Biochemist: The target is a HAD superfamily hydrolase from Fructilactobacillus fructivorans.

Target sequence: MVNAIWDFDGTLFNTYPYMVTSFCKALDENGVSDVNFDSESIYEDMRIHSLGASETKYCASFNINRDQFSRSYKQFERDEVMLAKPFAGVRAVLSDVIGTGGSNGLLTHRDDQAITLLNDFDLKNCLLVL

Starting antibody Fv: VH: QVQLKQSDAELVKPGASVKISCKASGYFFPQGPLHWVKQKPEQGLDWIGYIIPFSGYTKYNEKFKDKVTLTADKSSSTASMHLNSLTSEDSAVYFCKRPSNYITYWGQGTTLTVSS VL: DILMTQSHKFMSTSVGDRVSITCKASQDLGNYLAWYQQKPGRSPKVLIYSASNRYTGVPDRFTGSGSGTDFTLTISNVQSEDLTDYFCQQNLRTHDTFGVGTKLELK

This is the structural model for those sequences.
Amino acid sequence: MVNAIWDFDGTLFNTYPYMVTSFCKALDENGVSDVNFDSESIYEDMRIHSLGASETKYCASFNINRDQFSRSYKQFERDEVMLAKPFAGVRAVLSDVIGTGGSNGLLTHRDDQAITLLNDFDLKNCLLVL
Amino acid sequence: QVQLKQSDAELVKPGASVKISCKASGYFFPQGPLHWVKQKPEQGLDWIGYIIPFSGYTKYNEKFKDKVTLTADKSSSTASMHLNSLTSEDSAVYFCKRPSNYITYWGQGTTLTVSS
Amino acid sequence: DILMTQSHKFMSTSVGDRVSITCKASQDLGNYLAWYQQKPGRSPKVLIYSASNRYTGVPDRFTGSGSGTDFTLTISNVQSEDLTDYFCQQNLRTHDTFGVGTKLELK
């Protein structure tokens, strides 16, 4: 019997590329031309550290109000992240855990969009939201 | 090394449509925004817009939004600019460009000639 | 939109001279300005970024100065290959805007 706890972003769903797109749009809305940053560096910062750390770093670099930036980011992310898909093999792995008699837990800071995406791909029934 | 290679010059008739392409190499094409600019003699450069290939997100200069459609094909690392309902005012050199880290990489340009 | 103005469309000079090309912005850019060189039939080539930083491989006879709304590209000891077009671009906003250019010609 195997039990597993899963993260959503960058684990079940390939969300980081859409988060990076939303971050770049938020920089643009806050007056930063895209010649002044590198999307590949933002991607690595988010993966290695966090969205919050990336917001702190780039807002400090460009003298942007952090709360204003976070609002811009969330506005763009709302639509962009809904384009994300599960990584290949996710259904099979969740099903294998259930097949042993175990259960899958979901532990995420993401809002109801995670549930919407899980339902869109028929994965919600494979997980218990913690 | 970042390289942007554009499609060959085009000679087209008024009212037609055309596609100008830009093949990218030397960076992760899907995440990098790709911009397009128009250059006419004596009128300088006009920014057309950009695309982020991974998501398909586009932003247009209002001047061009009814004339131009930007697309990208991630598998071939190729961005395309579609111009519709061509007139002599569309005759220009068109550049793709990738701004990053305080510099911009430019394609070689594609000359479009609209002639009856 | 940020308007970029280059007041001289043409400037005459001689090899070995010093020439200054100006660019004015309709709003404060800080140092978010680039200078480009463009030869006939070629794509633009960056010379200066962030108002005063010379791009790698650009000869040191090219100098950028200024901030805010007034910017200058200075070419010392003009060479024959420098007799071409120069334009500025604001790097503050993604909606790129460009000076119309200054053509440097032989006197």

Structural biologist: Each effect reflects how a predictive model rates the interface, so structures and outcomes alike are computed, not measured.

Biochemist: Numbering each chain sequentially, what do heavy Pro99Tyr and Tyr102Asp do together?

Structural biologist: Predicted affinity falls. In the parent's CDR-H3, Pro99 rests against target Val35, while heavy Tyr102 makes a backbone hydrogen bond with that valine and lies against target Asn36. The variant has no reliable pose, so its contacts are unknown. Losing a rigid proline and an aromatic ring may unsettle the loop, but neither substitution can be blamed alone.

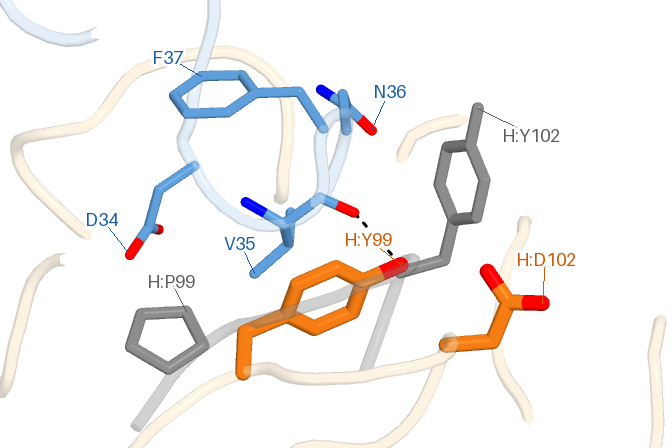
Heavy Pro99Tyr and Tyr102Asp, with old side chains gray, new ones orange, and target Asp34, Val35, Asn36 and Phe37 blue. Each close-up shows one of several predicted models, with close polar atoms joined by dashes; the discussion ignores those that don't recur across predictions.

Biochemist: What about heavy Tyr102Gly with light Arg93Glu?

Structural biologist: The pair ranks worse. It removes the ring beside target Asn36 and reverses the charge of a CDR-L3 residue touching target Gly31. Again the antibody cannot be placed confidently. Both trials remove heavy Tyr102, which suggests that it matters, though neither isolates it.

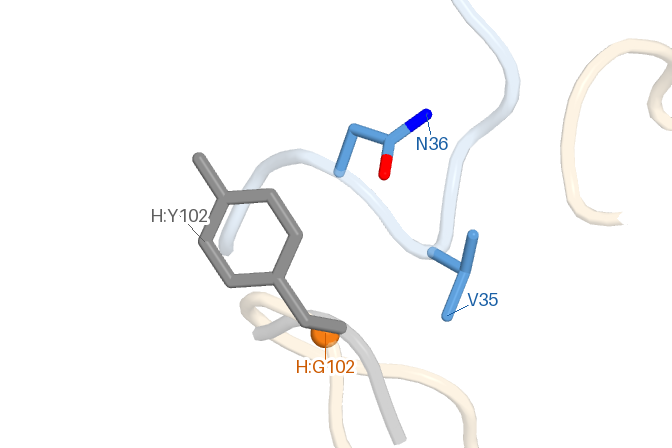
Heavy Tyr102Gly beside target Val35 and Asn36.

Biochemist: And heavy Gln31Asp alone?

Structural biologist: It is predicted to be damaging. This CDR-H1 glutamine lies against target Pro17, Val20 and Ser39, with a backbone hydrogen bond to the serine. No dependable pose emerges for aspartate. A short, charged side chain probably pays too much to shed water beside nonpolar proline and valine.

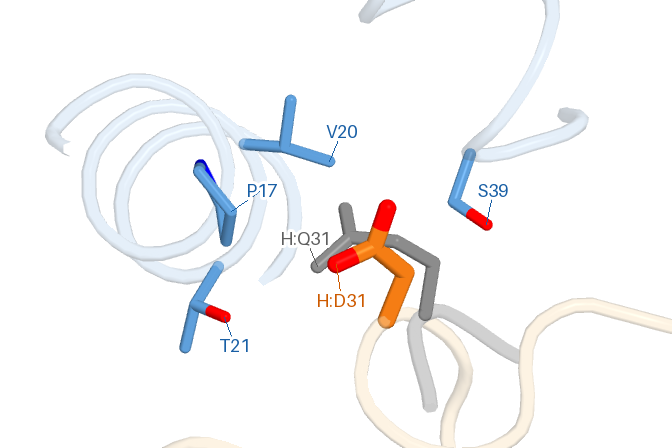
Heavy Gln31Asp with target Pro17, Val20, Thr21 and Ser39.

Biochemist: How does light Tyr32Thr fare?

Structural biologist: Computed binding is about unchanged, and the parent stays. The CDR-L1 tyrosine leans on target Asn36, whereas the smaller threonine makes no consistent contact. That packing appears dispensable.

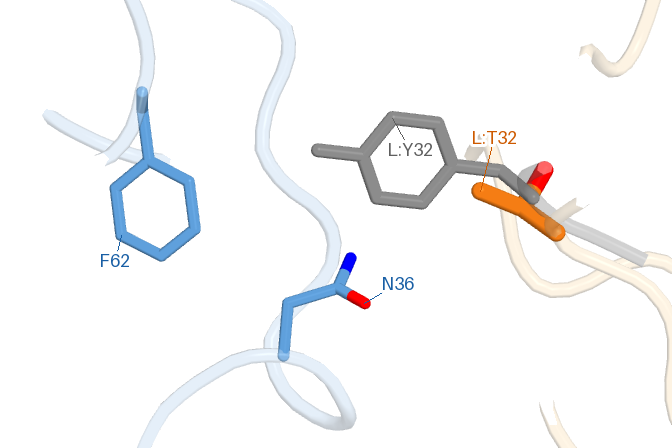
Light Tyr32Thr with target Asn36 and Phe62.

Biochemist: What happens with heavy Gly32Ile?

Structural biologist: The modelled interface deteriorates. This CDR-H1 glycine only grazes target Ser39, yet with isoleucine the pose becomes uncertain. The loop may lack room for a branched side chain, or need a backbone shape that glycine adopts more easily.

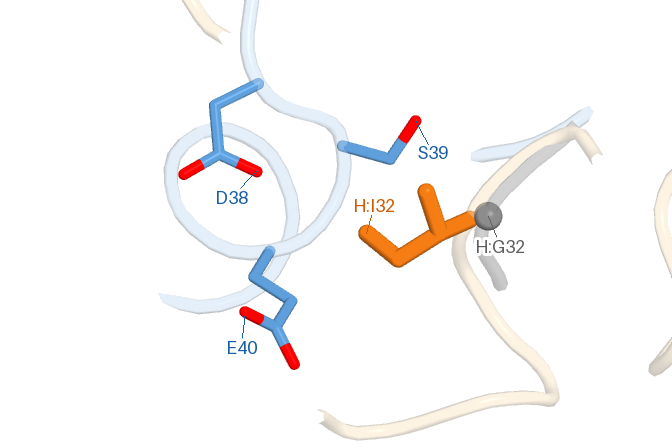
Heavy Gly32Ile near target Asp38, Ser39 and Glu40.

Biochemist: Back on the light chain, what does Tyr32His do?

Structural biologist: It is predicted to be tolerated, but is not kept. Histidine only brushes target Asn36, where tyrosine packs, and heavy Gln31 loses its contact with target Pro17. As with threonine, loosening this light-chain contact makes little difference.

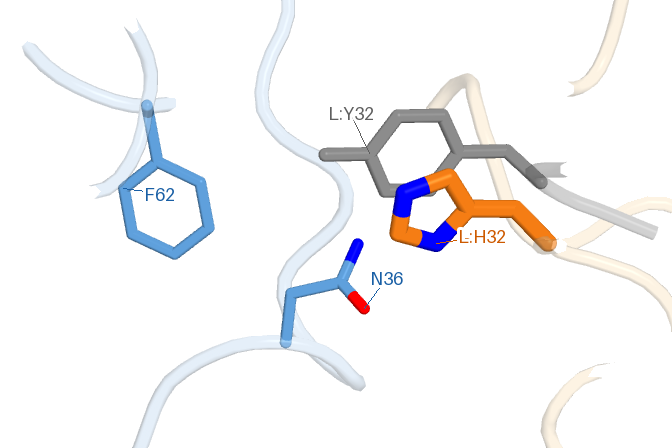
Light Tyr32His with target Asn36 and Phe62.

Biochemist: What about heavy Gln31Ile?

Structural biologist: Predicted affinity rises sharply, and this becomes the parent. Isoleucine keeps the contacts with target Pro17 and Val20 and the backbone hydrogen bond to Ser39, and also reaches target Glu40 and Tyr43. Elsewhere, heavy Phe28 meets target Tyr43, and heavy Tyr50 gains a hydrogen bond to target Asp28. The patch seems to prefer a hydrocarbon side chain, which is easier to bury than an amide. That would also explain the aspartate result.

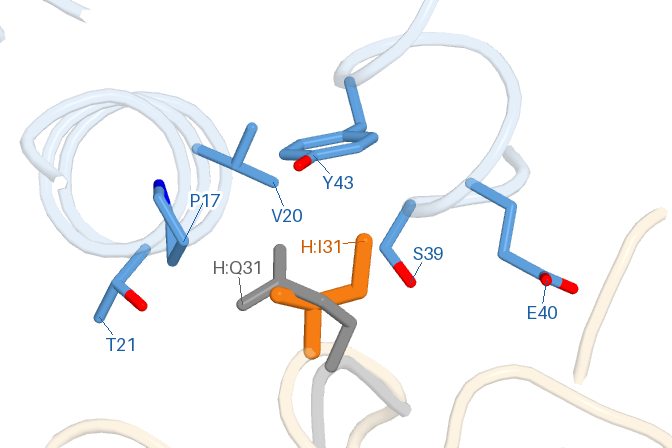
Heavy Gln31Ile among target Pro17, Val20, Thr21, Ser39, Glu40 and Tyr43.

Biochemist: On that parent, what does heavy Ser55Glu do?

Structural biologist: Computed binding goes up, and the substitution is carried forward. The CDR-H2 serine touches target Tyr18. Glutamate instead forms a salt bridge with target Lys25 and both packs against and hydrogen-bonds to target Thr21. It also lies against target Glu80, a like charge, but the new attractions apparently outweigh that repulsion. Meanwhile heavy Ile31 gains contact with target Thr21 and heavy Ile52 with target Lys25, while heavy Phe28 leaves target Tyr43.

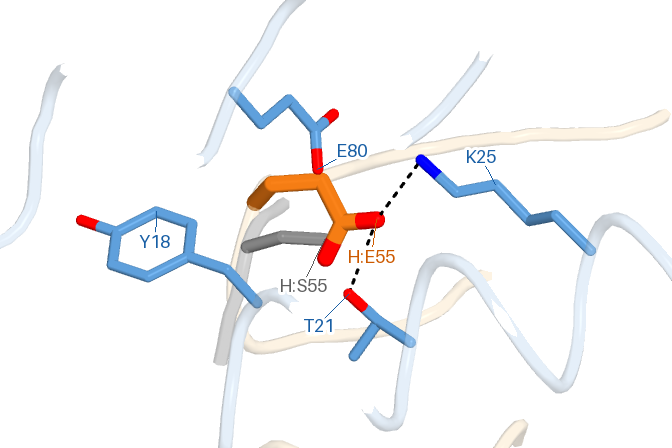
Heavy Ser55Glu with target Tyr18, Thr21, Lys25 and Glu80.

Biochemist: And light Arg93Asn?

Structural biologist: It ranks about the same, so arginine stays. In this parent, the arginine only skims target Ser33, and asparagine does likewise. The positive charge seems to contribute little here.

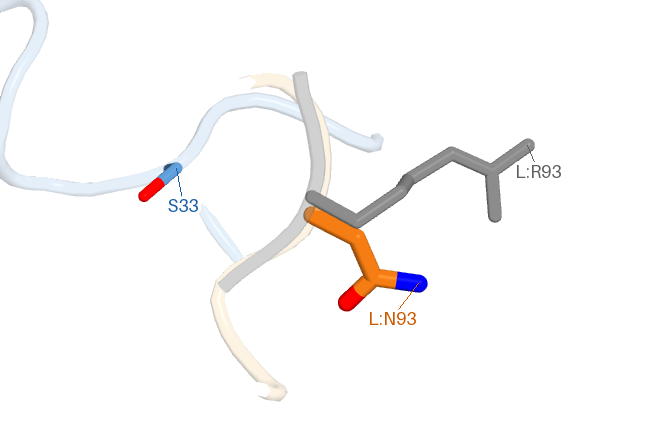
Light Arg93Asn beside target Ser33.

Biochemist: What comes of combining heavy Tyr27Asn and Ile31His?

Structural biologist: Computed binding goes down. Heavy position 27 hardly meets target Glu40 with either residue. Histidine keeps target Pro17 and Val20 but loses isoleucine's contacts with Thr21, Ser39, Glu40 and Tyr43, including the backbone hydrogen bond. The loop appears to shift: heavy Phe28 lets go of target Glu40, while heavy Phe29 moves onto target Val20, Ser39 and Glu40. Heavy Glu55 also loses its hydrogen bond to target Thr21. A flat, polar histidine plausibly fits less well than isoleucine, although the other substitution may contribute.

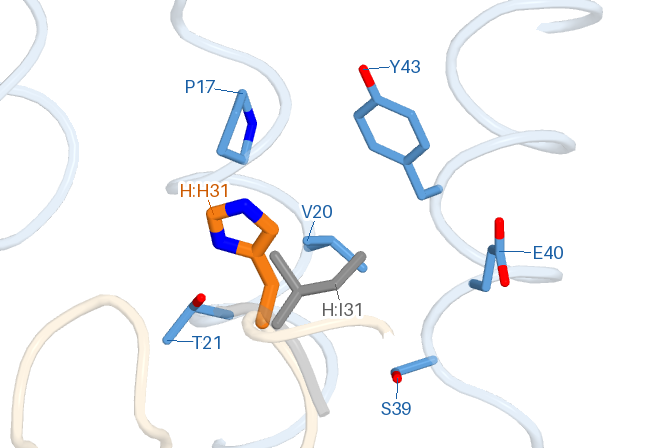
Heavy Ile31His among target Pro17, Val20, Thr21, Ser39, Glu40 and Tyr43.

Biochemist: How about heavy Ile103Asn?

Structural biologist: Predicted affinity holds roughly steady, and the parent is retained. Both residues at this CDR-H3 position make only glancing contact with target Val35, which may be why polarity matters little. Heavy Pro33 loses its packing against target Asp34 without evident cost.

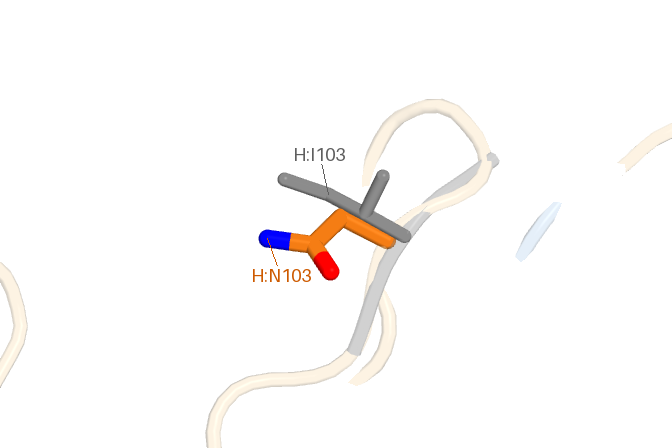
Heavy Ile103Asn, with no target residue near enough to draw.

Biochemist: What do heavy Tyr27Gly and Phe28Glu do together?

Structural biologist: The modelled interface deteriorates severely. In the parent, heavy Phe28 holds target Glu40 through packing and a backbone hydrogen bond, with heavy Tyr27 just touching it. Neither replacement keeps a stable contact. Heavy Ile31 also loses target Thr21 and Ser39, and the backbone bond to that serine passes to heavy Gly32. The new glutamate may be repelled by target Glu40, and glycine may loosen CDR-H1, but this trial cannot separate those effects.

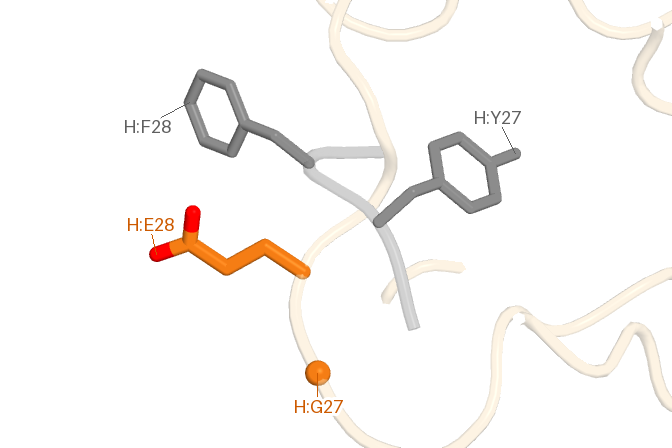
Heavy Tyr27Gly and Phe28Glu, with the old binder laid onto the new pose and no target residue near enough to draw.

Biochemist: What about heavy Pro33Leu with heavy Phe54Leu?

Structural biologist: The pair is predicted to be advantageous and joins the parent. In CDR-H1, Leu33 keeps proline's contact with target Asp34 and adds target Cys24. In CDR-H2, Leu54 keeps phenylalanine's contacts with target Pro17 and Tyr18 and adds target Thr21. Heavy Arg98 gains a hydrogen bond to target Ser39, while heavy Glu55 stops packing against target Thr21 but still hydrogen-bonds to it. Flexible aliphatic side chains may follow this helical surface more closely, though the credit belongs to the pair.

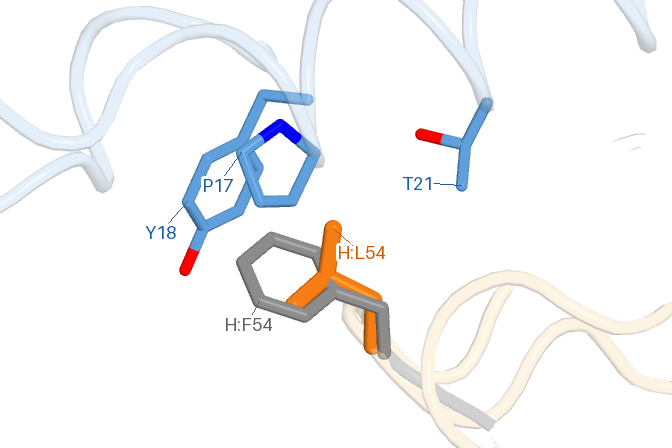
Heavy Phe54Leu with target Pro17, Tyr18 and Thr21.

Biochemist: How does light Leu92Phe compare?

Structural biologist: It ranks about level with the parent and is not adopted. This CDR-L3 leucine lies at the fringe of target Gly31, Val32 and Ser33. Phenylalanine merely brushes the glycine and serine, so the extra bulk adds no firm packing.

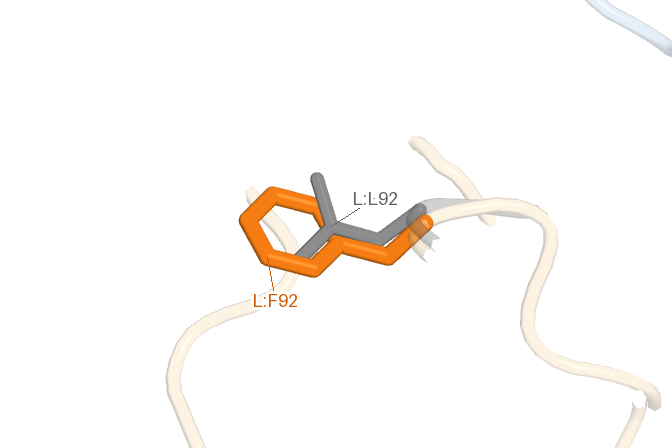
Light Leu92Phe, with no target residue close enough to show.

Biochemist: And light Leu92Tyr?

Structural biologist: Computed binding is essentially unchanged, so leucine remains. Like phenylalanine, tyrosine keeps only faint contacts with target Gly31 and Ser33, and its hydroxyl finds no partner on the target.

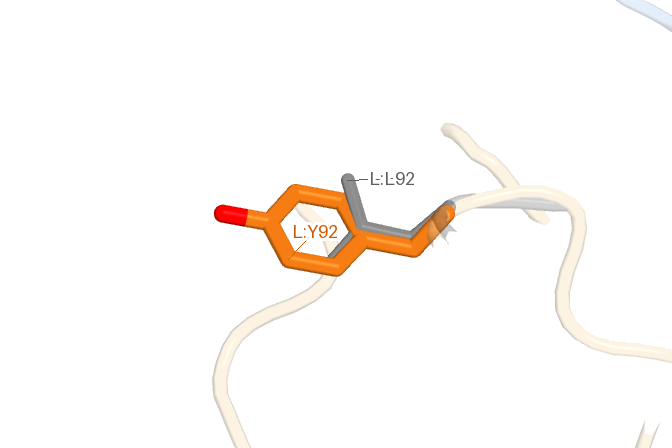
Light Leu92Tyr, with no target residue close enough to show.

Biochemist: Which design ranks best overall?

Structural biologist: The one carrying heavy Gln31Ile, Pro33Leu, Phe54Leu and Ser55Glu, with the light chain unchanged. It ranks far better than the start, and its interface is confidently predicted.

Its sequence: VH: QVQLKQSDAELVKPGASVKISCKASGYFFPIGLLHWVKQKPEQGLDWIGYIIPLEGYTKYNEKFKDKVTLTADKSSSTASMHLNSLTSEDSAVYFCKRPSNYITYWGQGTTLTVSS VL: DILMTQSHKFMSTSVGDRVSITCKASQDLGNYLAWYQQKPGRSPKVLIYSASNRYTGVPDRFTGSGSGTDFTLTISNVQSEDLTDYFCQQNLRTHDTFGVGTKLELK

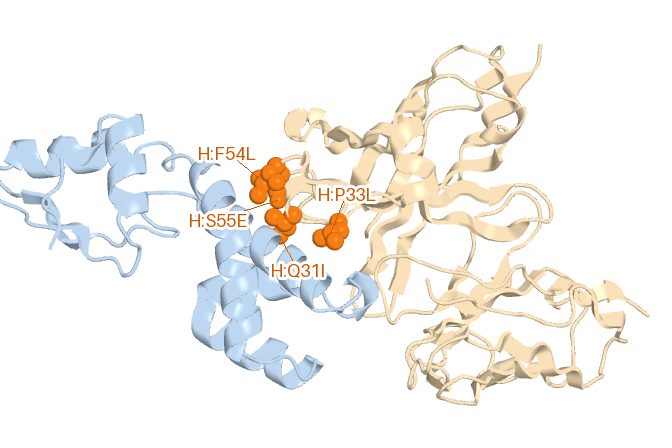
The whole final complex, with the target pale blue, the binder pale orange and side chains that differ from the start as orange spheres.

Biochemist: What does this target want from a binder?

Structural biologist: The predictions favor aliphatic packing against the target's helical surface. The clearest case is isoleucine at heavy 31, covering target Pro17, Val20 and Tyr43. Leucines at heavy 33 and 54, favored as a pair, reach target Cys24 and Thr21 respectively. Acid suits heavy 55, where glutamate can pair with target Lys25.

They also favor preserving heavy Phe28 against target Glu40, and the CDR-H3 stretch from Arg98 to Tyr102, which bonds to the backbone of target Val35 and Phe37 and forms a salt bridge with target Asp38. Polar partners meet other acids too: heavy His35 at target Asp34, and heavy Tyr50, heavy Lys59 and light Thr94 at target Asp28, though no trial tests those four.

The predictions disfavor aspartate at heavy 31 and isoleucine in place of heavy Gly32. Paired substitutions also caution against histidine at heavy 31, acid at heavy 28, and replacing heavy Tyr27, Pro99 or Tyr102. Light 32, 92 and 93 and heavy 103 tolerate the single substitutions tried without benefit, so the predicted gains lie in fitting CDR-H1 and CDR-H2 to the target while keeping the CDR-H3 contacts intact.